# Nanobody mutations against the phosphocarrier protein HPr

Target, HPr from the Terrabacteria group: MAVERTVTVQHPEGLHARPAAMFVQMASRYASEIEVEAKGQKSSAKSILGVLKLGVSRGEAVTIRATGADEEAAVEGLAAFLAGEADRGATS

Starting nanobody, numbered sequentially along the chain: QVQLVESGGGLVQPGGRLRLSCAASGFAISEAVMQWYRQSPGTERELVAAIVGRRGNRDYGDSVKGRFTISRDNAKTTVYLEMNSLKPEDTATYYCSAVWNGVEYWGRGTQVTVSS

Backbone model:
Amino acid sequence: MAVERTVTVQHPEGLHARPAAMFVQMASRYASEIEVEAKGQKSSAKSILGVLKLGVSRGEAVTIRATGADEEAAVEGLAAFLAGEADRGATS
Amino acid sequence: QVQLVESGGGLVQPGGRLRLSCAASGFAISEAVMQWYRQSPGTERELVAAIVGRRGNRDYGDSVKGRFTISRDNAKTTVYLEMNSLKPEDTATYYCSAVWNGVEYWGRGTQVTVSS
């Protein structure tokens, strides 16, 4: 059973360079398998090259799908990050 | 204080080998996203390879897959890039990068030149 959520990316750089690496670091702390999908392409949330290849800009939609013991926490935390909530103050 | 220091660059002939090292201090590399980027003059930086988190998931750019290997020694806090079958197009400045605890760190770079 998987949990998924679609969010619009609010980071000015989208999911490139620094925001992408931060996203992947956060994802790597969860036990769940985590998939991200954008623009019809899929990647593991734990693969920095996979995430960068999605080519996600600010304002584009990303679907996060997690399966595992912490699947709800993973989806919630990563969705908040993409929406510019959890890490906004830590990075500015 | 976080520091990243690259070494191991140099001049090598096509088909040659080099091993780059990134000595890290001030944090546990096992918790970070550790990356190698490269940049040639007039181009954007290109992600070459990454090793991610405690599980050590590894990623490689398409242009280097099968030729380069990223690895790390957590006890020595050092990340390596083993480069085999080097080509002239691999000529670039290679940078070590770390993302840890919400912050991105960069080394100063080491030059790799592949030329006959």
């Amino acid at each position: 059973m998987a949990v998924e959520r679609t969010v619009t990316v609010q980071h000015p750089e989208g999911l490139h360079a620094r925001p992408a690496a931060m996203f992947v670091q956060m994802a790597s702390r969860y036990a769940s398998e985590i998939e991200v999908e954008a623009k019809g392409q899929k990647s593991s949330a734990k693969s920095i090259l996979g995430v960068l290849k999605l080519g996600v800009s600010r304002g584009e939609a990303v679907t996060i799908r997690a399966t595992g013991a912490d699947e709800e926490a993973a989806v919630e935390g990563l969705a908040a990050f993409l929406a510019g909530e959890a890490d906004r103050g830590a990075t500015s | 204080q976080v520091q990243l220091v690259e070494s191991g660059g140099g001049l090598v002939q096509p088909g040659g080998r080099l091993r780059l090292s990134c000595a890290a201090s001030g944090f546990a590399i096992s918790e970070a996203v550790m990356q190698w980027y490269r940049q040639s003059p007039g181009t954007e930086r290109e992600l070459v390879a990454a090793i991610v988190g405690r599980r050590g998931n590894r990623d490689y750019g398409d242009s280097v897959k099968g030729r380069f290997t990223i690895s790390r020694d957590n006890a020595k806090t050092t990340v390596y890039l083993e480069m085999n079958s080097l080509k002239p197009e691999d000529t670039a400045t290679y940078y070590c990068s770390a993302v840890w605890n919400g912050v991105e760190y960069w080394g100063r770079g080491t030059q790799v030149t592949v030329s006959s």

All structures and binding effects here are computed predictions, not measurements.

## G53->L and N101->D

Provided G53->L and N101->D are present, the binder's predicted hold on the target loosens sharply. G53 in CDR2 grazes target S28, and N101 in CDR3 grazes target Q25. The mutant has no reliable pose, perhaps because leucine needs room that glycine does not. The starting design remains the current lead.

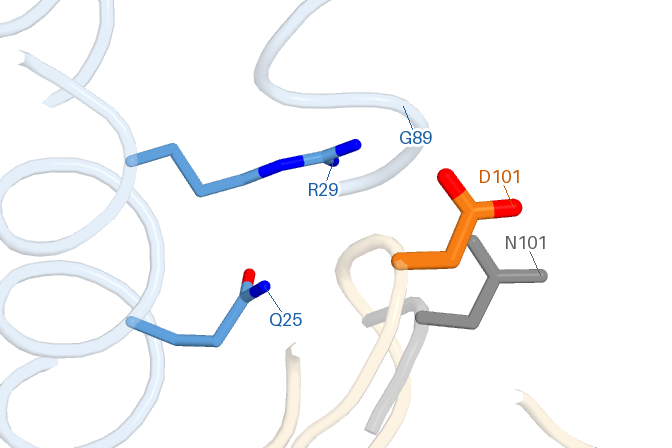
N101->D near target Q25 and R29, with the old side chain gray, the new one orange and target residues blue. Only one of the repeated predictions is pictured each time, with dashes for its possible hydrogen bonds; the text goes by what most predictions agree on, which may be fewer bonds.

## D59->F and G102->H

Probably, D59->F with G102->H leaves the binder binding much less tightly. D59 in CDR2 hydrogen-bonds to target S47 and the backbone of I48 and L49, which phenylalanine's side chain cannot do. The backbone of G102 in CDR3 bonds to target R18. No dependable pose emerges.

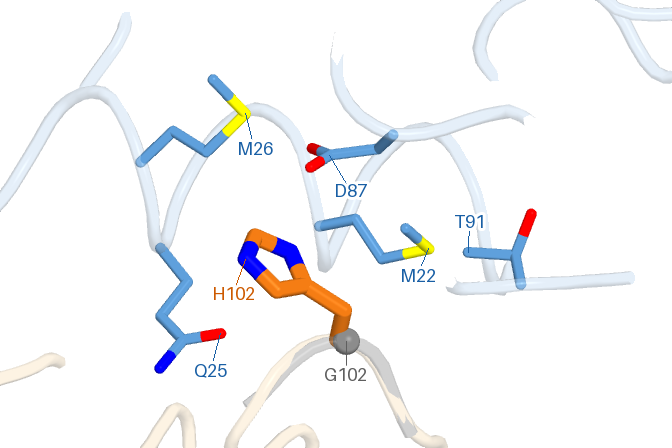
G102->H, overlaid on the current lead's pose, near target M22, Q25 and M26.

## N57->Q and N101->L

There is reason to expect that N57->Q with N101->L weakens binding. The longer Q57 in CDR2 packs against target K46, which N57 only brushes, while L101 still just grazes target Q25. These contacts do not explain the decline.

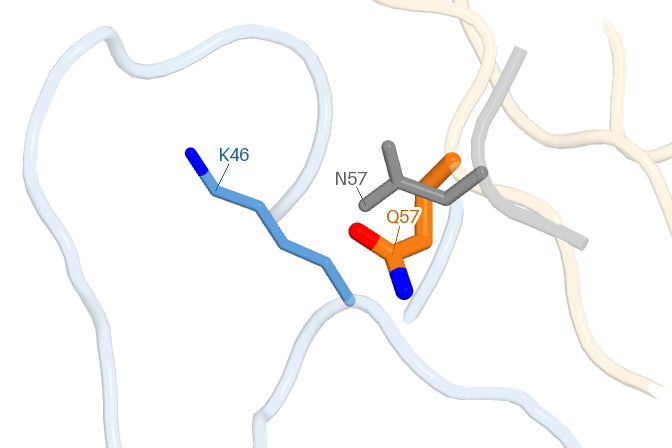
N57->Q beside target K46.

## N101->F and G102->A

For the binder in complex with the target, N101->F with G102->A is predicted to reduce affinity. A102 keeps the backbone bond to target R18 and adds packing on M22, but F101 hardly reaches target Q25. An exposed ring or lost glycine flexibility may outweigh the gain.

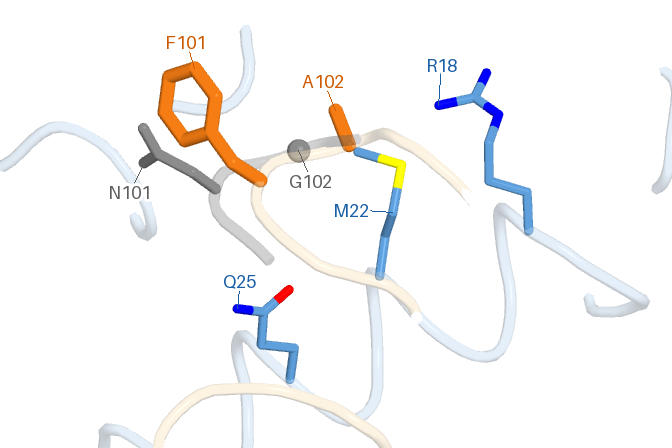
N101->F and G102->A near target R18, M22 and Q25.

## G53->R and G102->F

Provided G53->R and G102->F are present, the modelled hold loosens greatly. The glycines near target S28 and R18 both acquire bulky side chains, and the mutant finds no convincing placement. Crowding at either site is plausible.

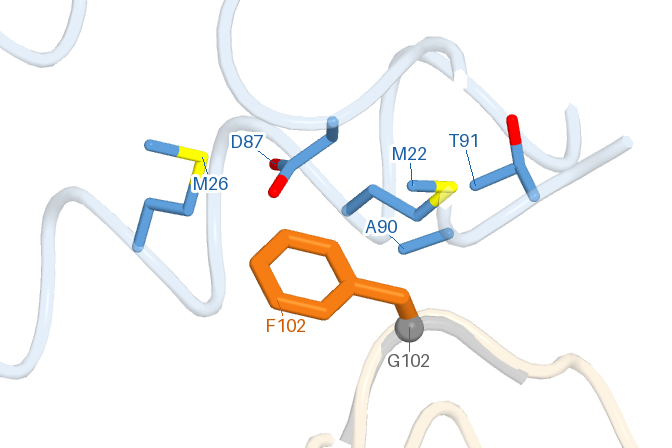
G102->F, overlaid on the current lead's pose, near target M22 and M26.

## D59->E and V99->P

Probably, D59->E with V99->P leaves the binder binding about as tightly. E59 reproduces the hydrogen bonds to target S47, I48 and L49, suggesting that the carboxylate matters more than its reach. P99 in CDR3 keeps valine's packing on target A21 and M22 and adds Q25, while binder V52 loses target V24. Neither mutation is kept.

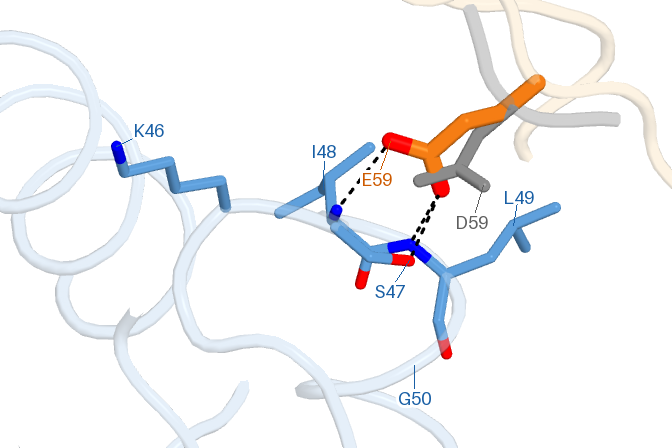
D59->E beside target S47, I48 and L49.

## W100->D and N101->D

There is reason to expect that W100->D with N101->D strengthens binding. Both CDR3 residues previously only skim target Q25. Now D100 hydrogen-bonds to it, and D101 bonds to it through the backbone and forms a salt bridge with target R29. Binder E31 also pairs with R29, so negative charge seems to suit this patch. This mutant becomes the current lead.

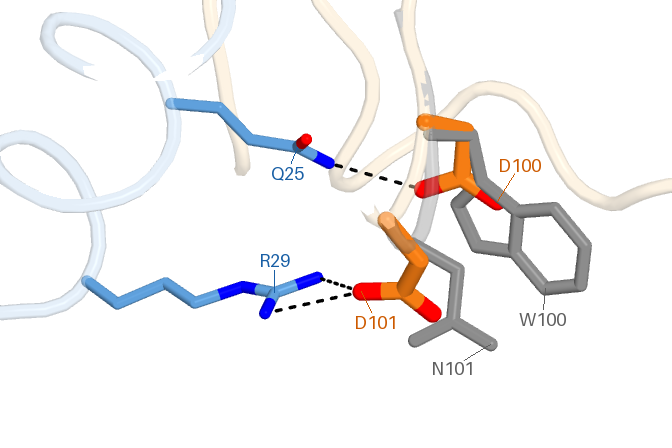
W100->D and N101->D beside target Q25 and R29.

## E31->Y and D59->H

Given E31->Y and D59->H, the complex is predicted to lose much of its affinity. Tyrosine cannot replace the salt bridge from E31 in CDR1 to target R29, and histidine removes the carboxylate at target S47. Either could explain why the pose becomes uncertain.

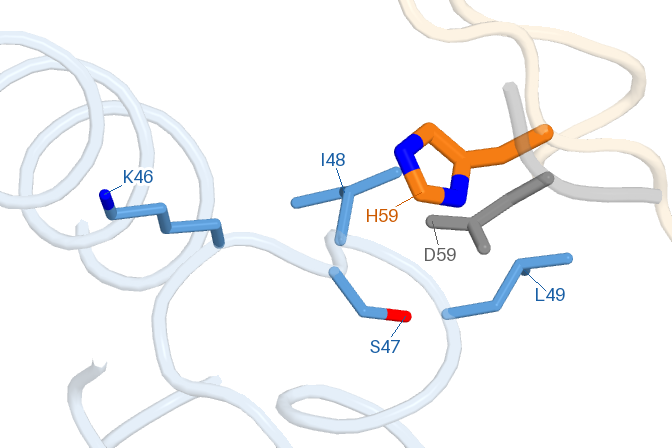
D59->H near target S47, I48 and L49.

## G53->H and G102->P

Provided G53->H and G102->P are present, the predicted hold loosens. H53 packs on target S28, so a larger residue can fit here, and binder D59 gains packing on target I48. However, P102 brushes only target M22, where glycine also brushes R18 and Q25, and binder D101 loses its bridge to target R29. Proline may distort the loop.

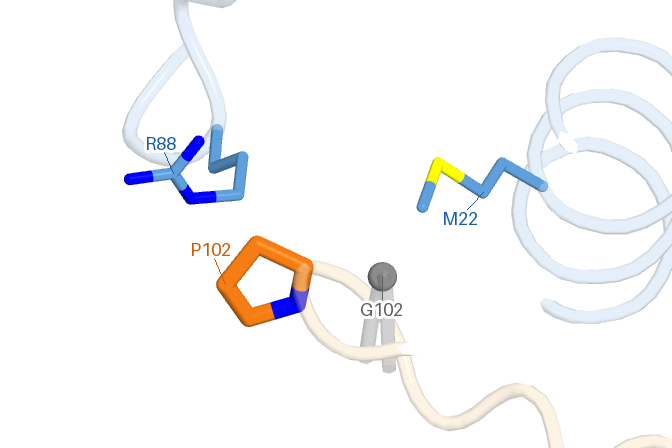
G102->P near target M22 and R88.

## V52->W and D59->Y

Probably, V52->W with D59->Y leaves the binder binding far less tightly. V52 in CDR2 rests on target V24, where tryptophan may be too large, and tyrosine removes the carboxylate that caps the target helix at I48. No trustworthy pose remains.

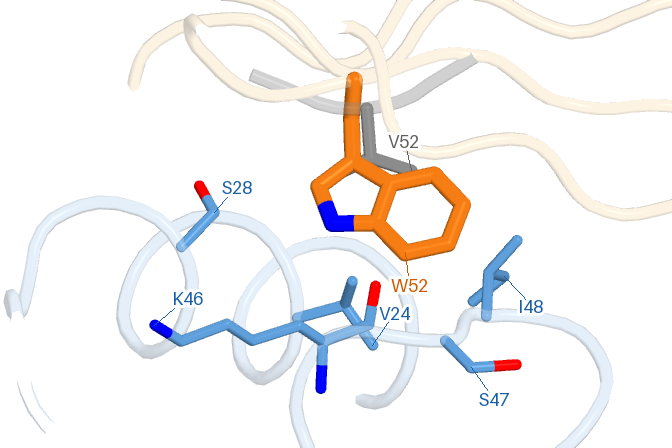
V52->W, overlaid on the current lead's pose, near target V24, S28 and I48.

## V52->Y and R55->Q

There is reason to expect that V52->Y with R55->Q makes binding much weaker. Glutamine removes a positive CDR2 charge lying close to target K46, but another large ring replaces the valine against target V24. The mutant has no settled pose, and any relief of repulsion is hidden.

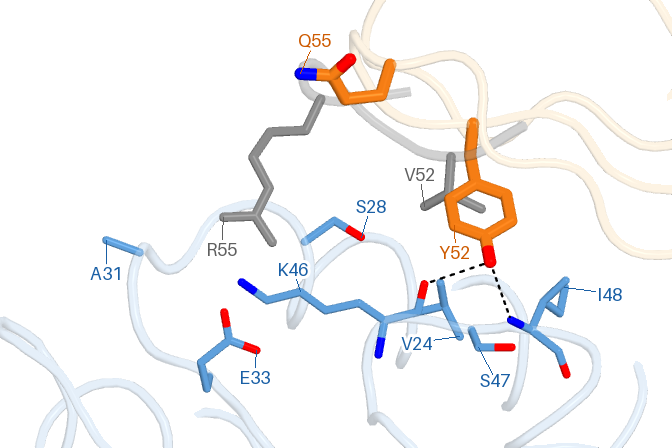
V52->Y and R55->Q near target V24, S28, E33 and K46.

## G53->N and V99->E

For the bound nanobody, G53->N with V99->E is a strongly affinity-reducing change in the model. Glutamate brings charge to where V99 packs on nonpolar target A21 and M22, and the glycine near target S28 is again replaced. The placement becomes unreliable.

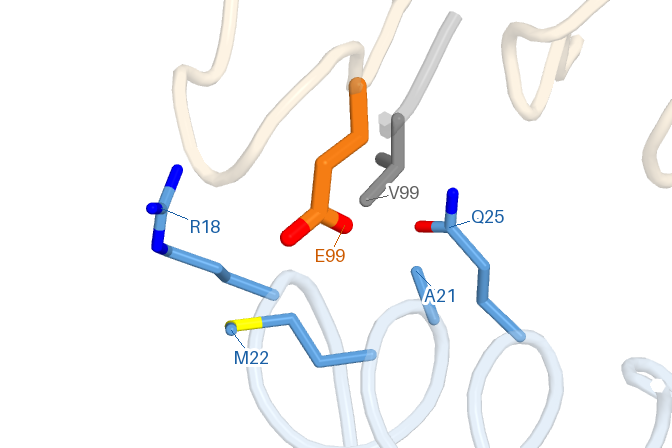
V99->E near target R18, A21, M22 and Q25.

## G53->S and D101->Q

Provided G53->S and D101->Q are present, the computed hold loosens greatly. S53 grazes target S28 just as glycine does. Neutral Q101 keeps the backbone bond to target Q25 but loses the salt bridge to R29. That loss may contribute, as may losing glycine's backbone freedom.

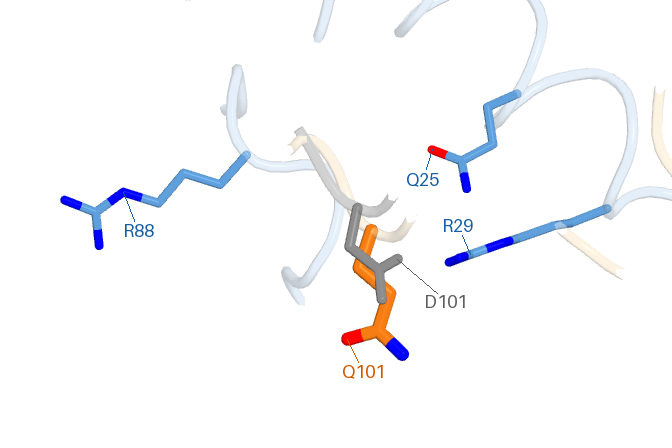
D101->Q near target Q25 and R29.

## V33->N and E104->Y

Probably, V33->N with E104->Y leaves the binder binding much less tightly. V33 in CDR1 packs on target Q25, and E104 in CDR3 lies against target R18. The pair removes a nonpolar surface and a complementary charge, and no credible pose is found.

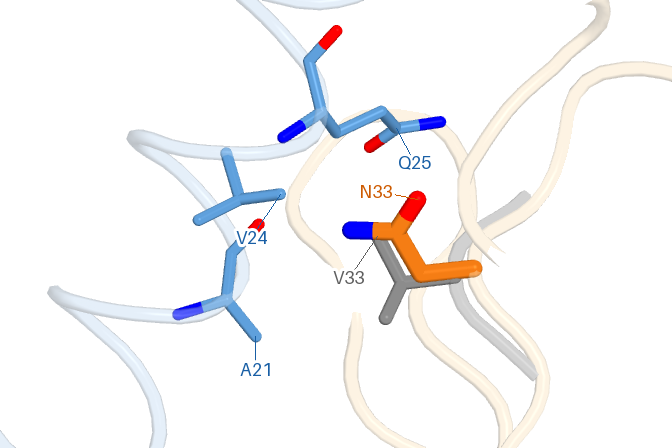
V33->N, overlaid on the current lead's pose, near target A21, V24 and Q25.

## A32->P and G53->S

There is reason to expect that A32->P with G53->S makes binding far weaker. A32 in CDR1 and G53 lightly touch target Q25 and S28, respectively, and neither replacement keeps a consistent contact. Such small losses suggest that loop shape is the real cost.

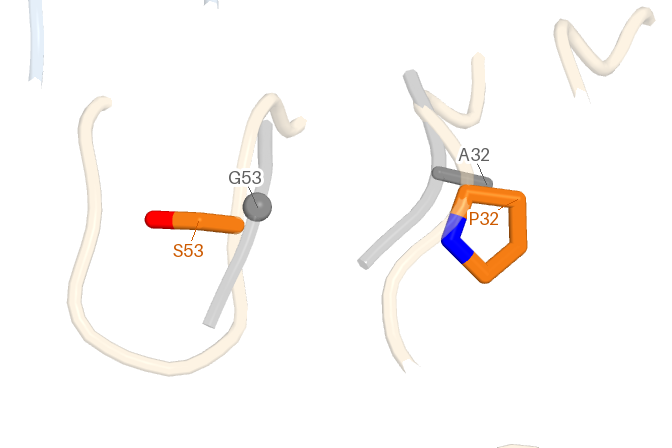
A32->P and G53->S, with the old binder overlaid on the new pose and no target residue close enough to draw.

## V33->L and D100->W

In the modelled complex, V33->L with D100->W is an affinity-enhancing change. L33 keeps valine's packing on target Q25 and reaches A21. Binder V52 shifts from target V24 to S28, while binder D59 and V99 gain packing on target I48 and Q25, respectively.

The restored W100 gives up aspartate's hydrogen bond to target Q25, and binder D101 loses its bonds to target Q25 and R29. Better packing plausibly outweighs these losses. This mutant becomes the current lead.

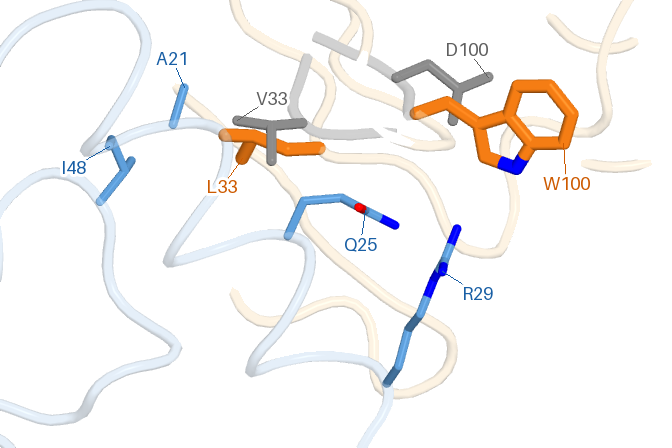
V33->L and D100->W near target A21, Q25, R29 and I48.

## Q35->V and V103->G

Provided Q35->V and V103->G are present, the predicted hold tightens. Q35 in CDR1 skims target A21 and I48, whereas V35 makes no lasting contact. G103 in CDR3 newly brushes target R18, and binder N57 loses a hydrogen bond to the backbone of target K46. The contacts do not explain the gain, though removing a polar group beside nonpolar residues might help. Both mutations enter the current lead.

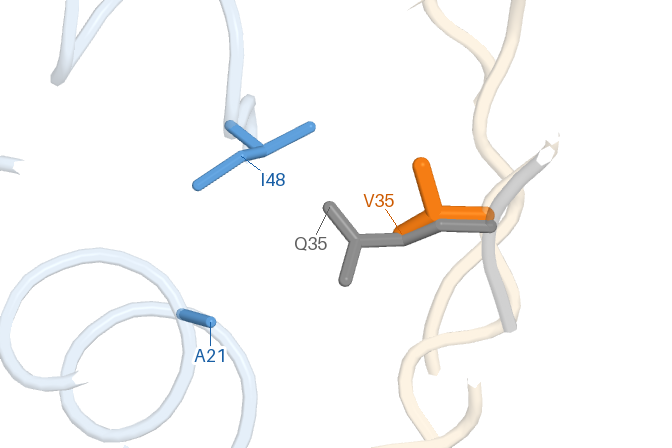
Q35->V near target A21 and I48.

## D59->Y and D101->N

Probably, D59->Y with D101->N leaves the binder binding far less tightly. D101 only grazes target Q25 in the current lead, whereas D59 hydrogen-bonds to target S47 and the I48 backbone. D59->Y is therefore the likelier cause of the unresolved pose.

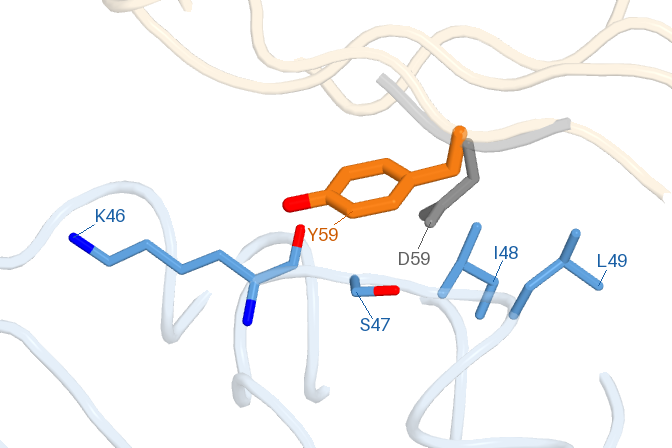
D59->Y, overlaid on the current lead's pose, near target S47, I48 and L49.

## R55->A and R58->P

There is reason to expect that R55->A with R58->P weakens binding. Despite nearby target K46, R55 now forms a salt bridge with target E33 and bonds to the backbone of target A31. Alanine loses both. Binder position 58 makes no regular contact either way, but proline may bend CDR2, since binder D59 loses its packing on target I48.

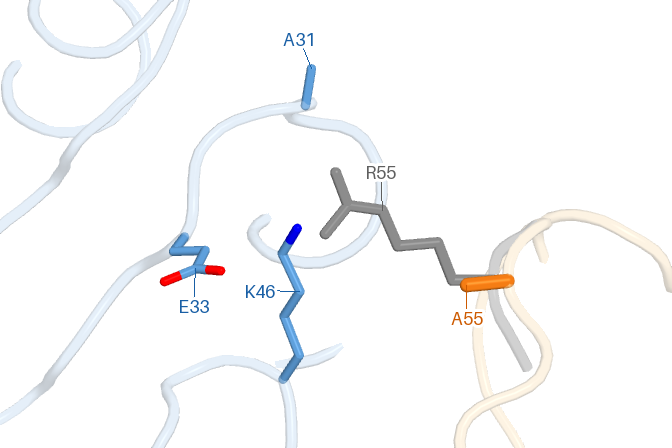
R55->A near target A31, E33 and K46.

## What the predictions favor against HPr

The best design carries V33->L, Q35->V, N101->D and V103->G. It has a confidently modelled interface and is predicted to bind far better than the start.

Final nanobody: QVQLVESGGGLVQPGGRLRLSCAASGFAISEALMVWYRQSPGTERELVAAIVGRRGNRDYGDSVKGRFTISRDNAKTTVYLEMNSLKPEDTATYYCSAVWDGGEYWGRGTQVTVSS

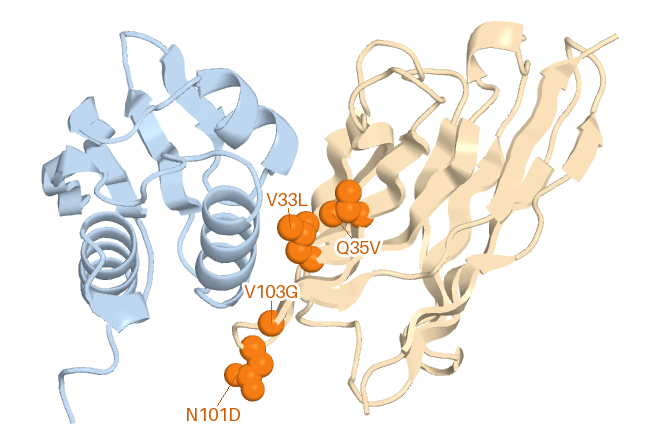
The final complex, with the target pale blue, the binder pale orange and side chains that differ from the start as orange spheres.

The predictions favor an aliphatic center. Binder L33, V52 and V99 cover the target helix from A21 to S28, and framework L47 packs on target I48 and L49. Binder position 59 needs a carboxylate, aspartate or glutamate, to accept hydrogen bonds at target S47 and I48.

Complementary charges surround this center. Binder E31 pairs with target R29, R55 with target E33, and D62 with target K53, while E104 lies against target R18. Aspartate is also favored at binder 101, although its salt bridge does not persist.

The predictions argue against rings at binder 52 and 59, polar side chains at 33 and 99, and replacing G53 or G102, whose backbone bonds to target R18. Every mutation is tested with a partner, so these preferences remain inferences.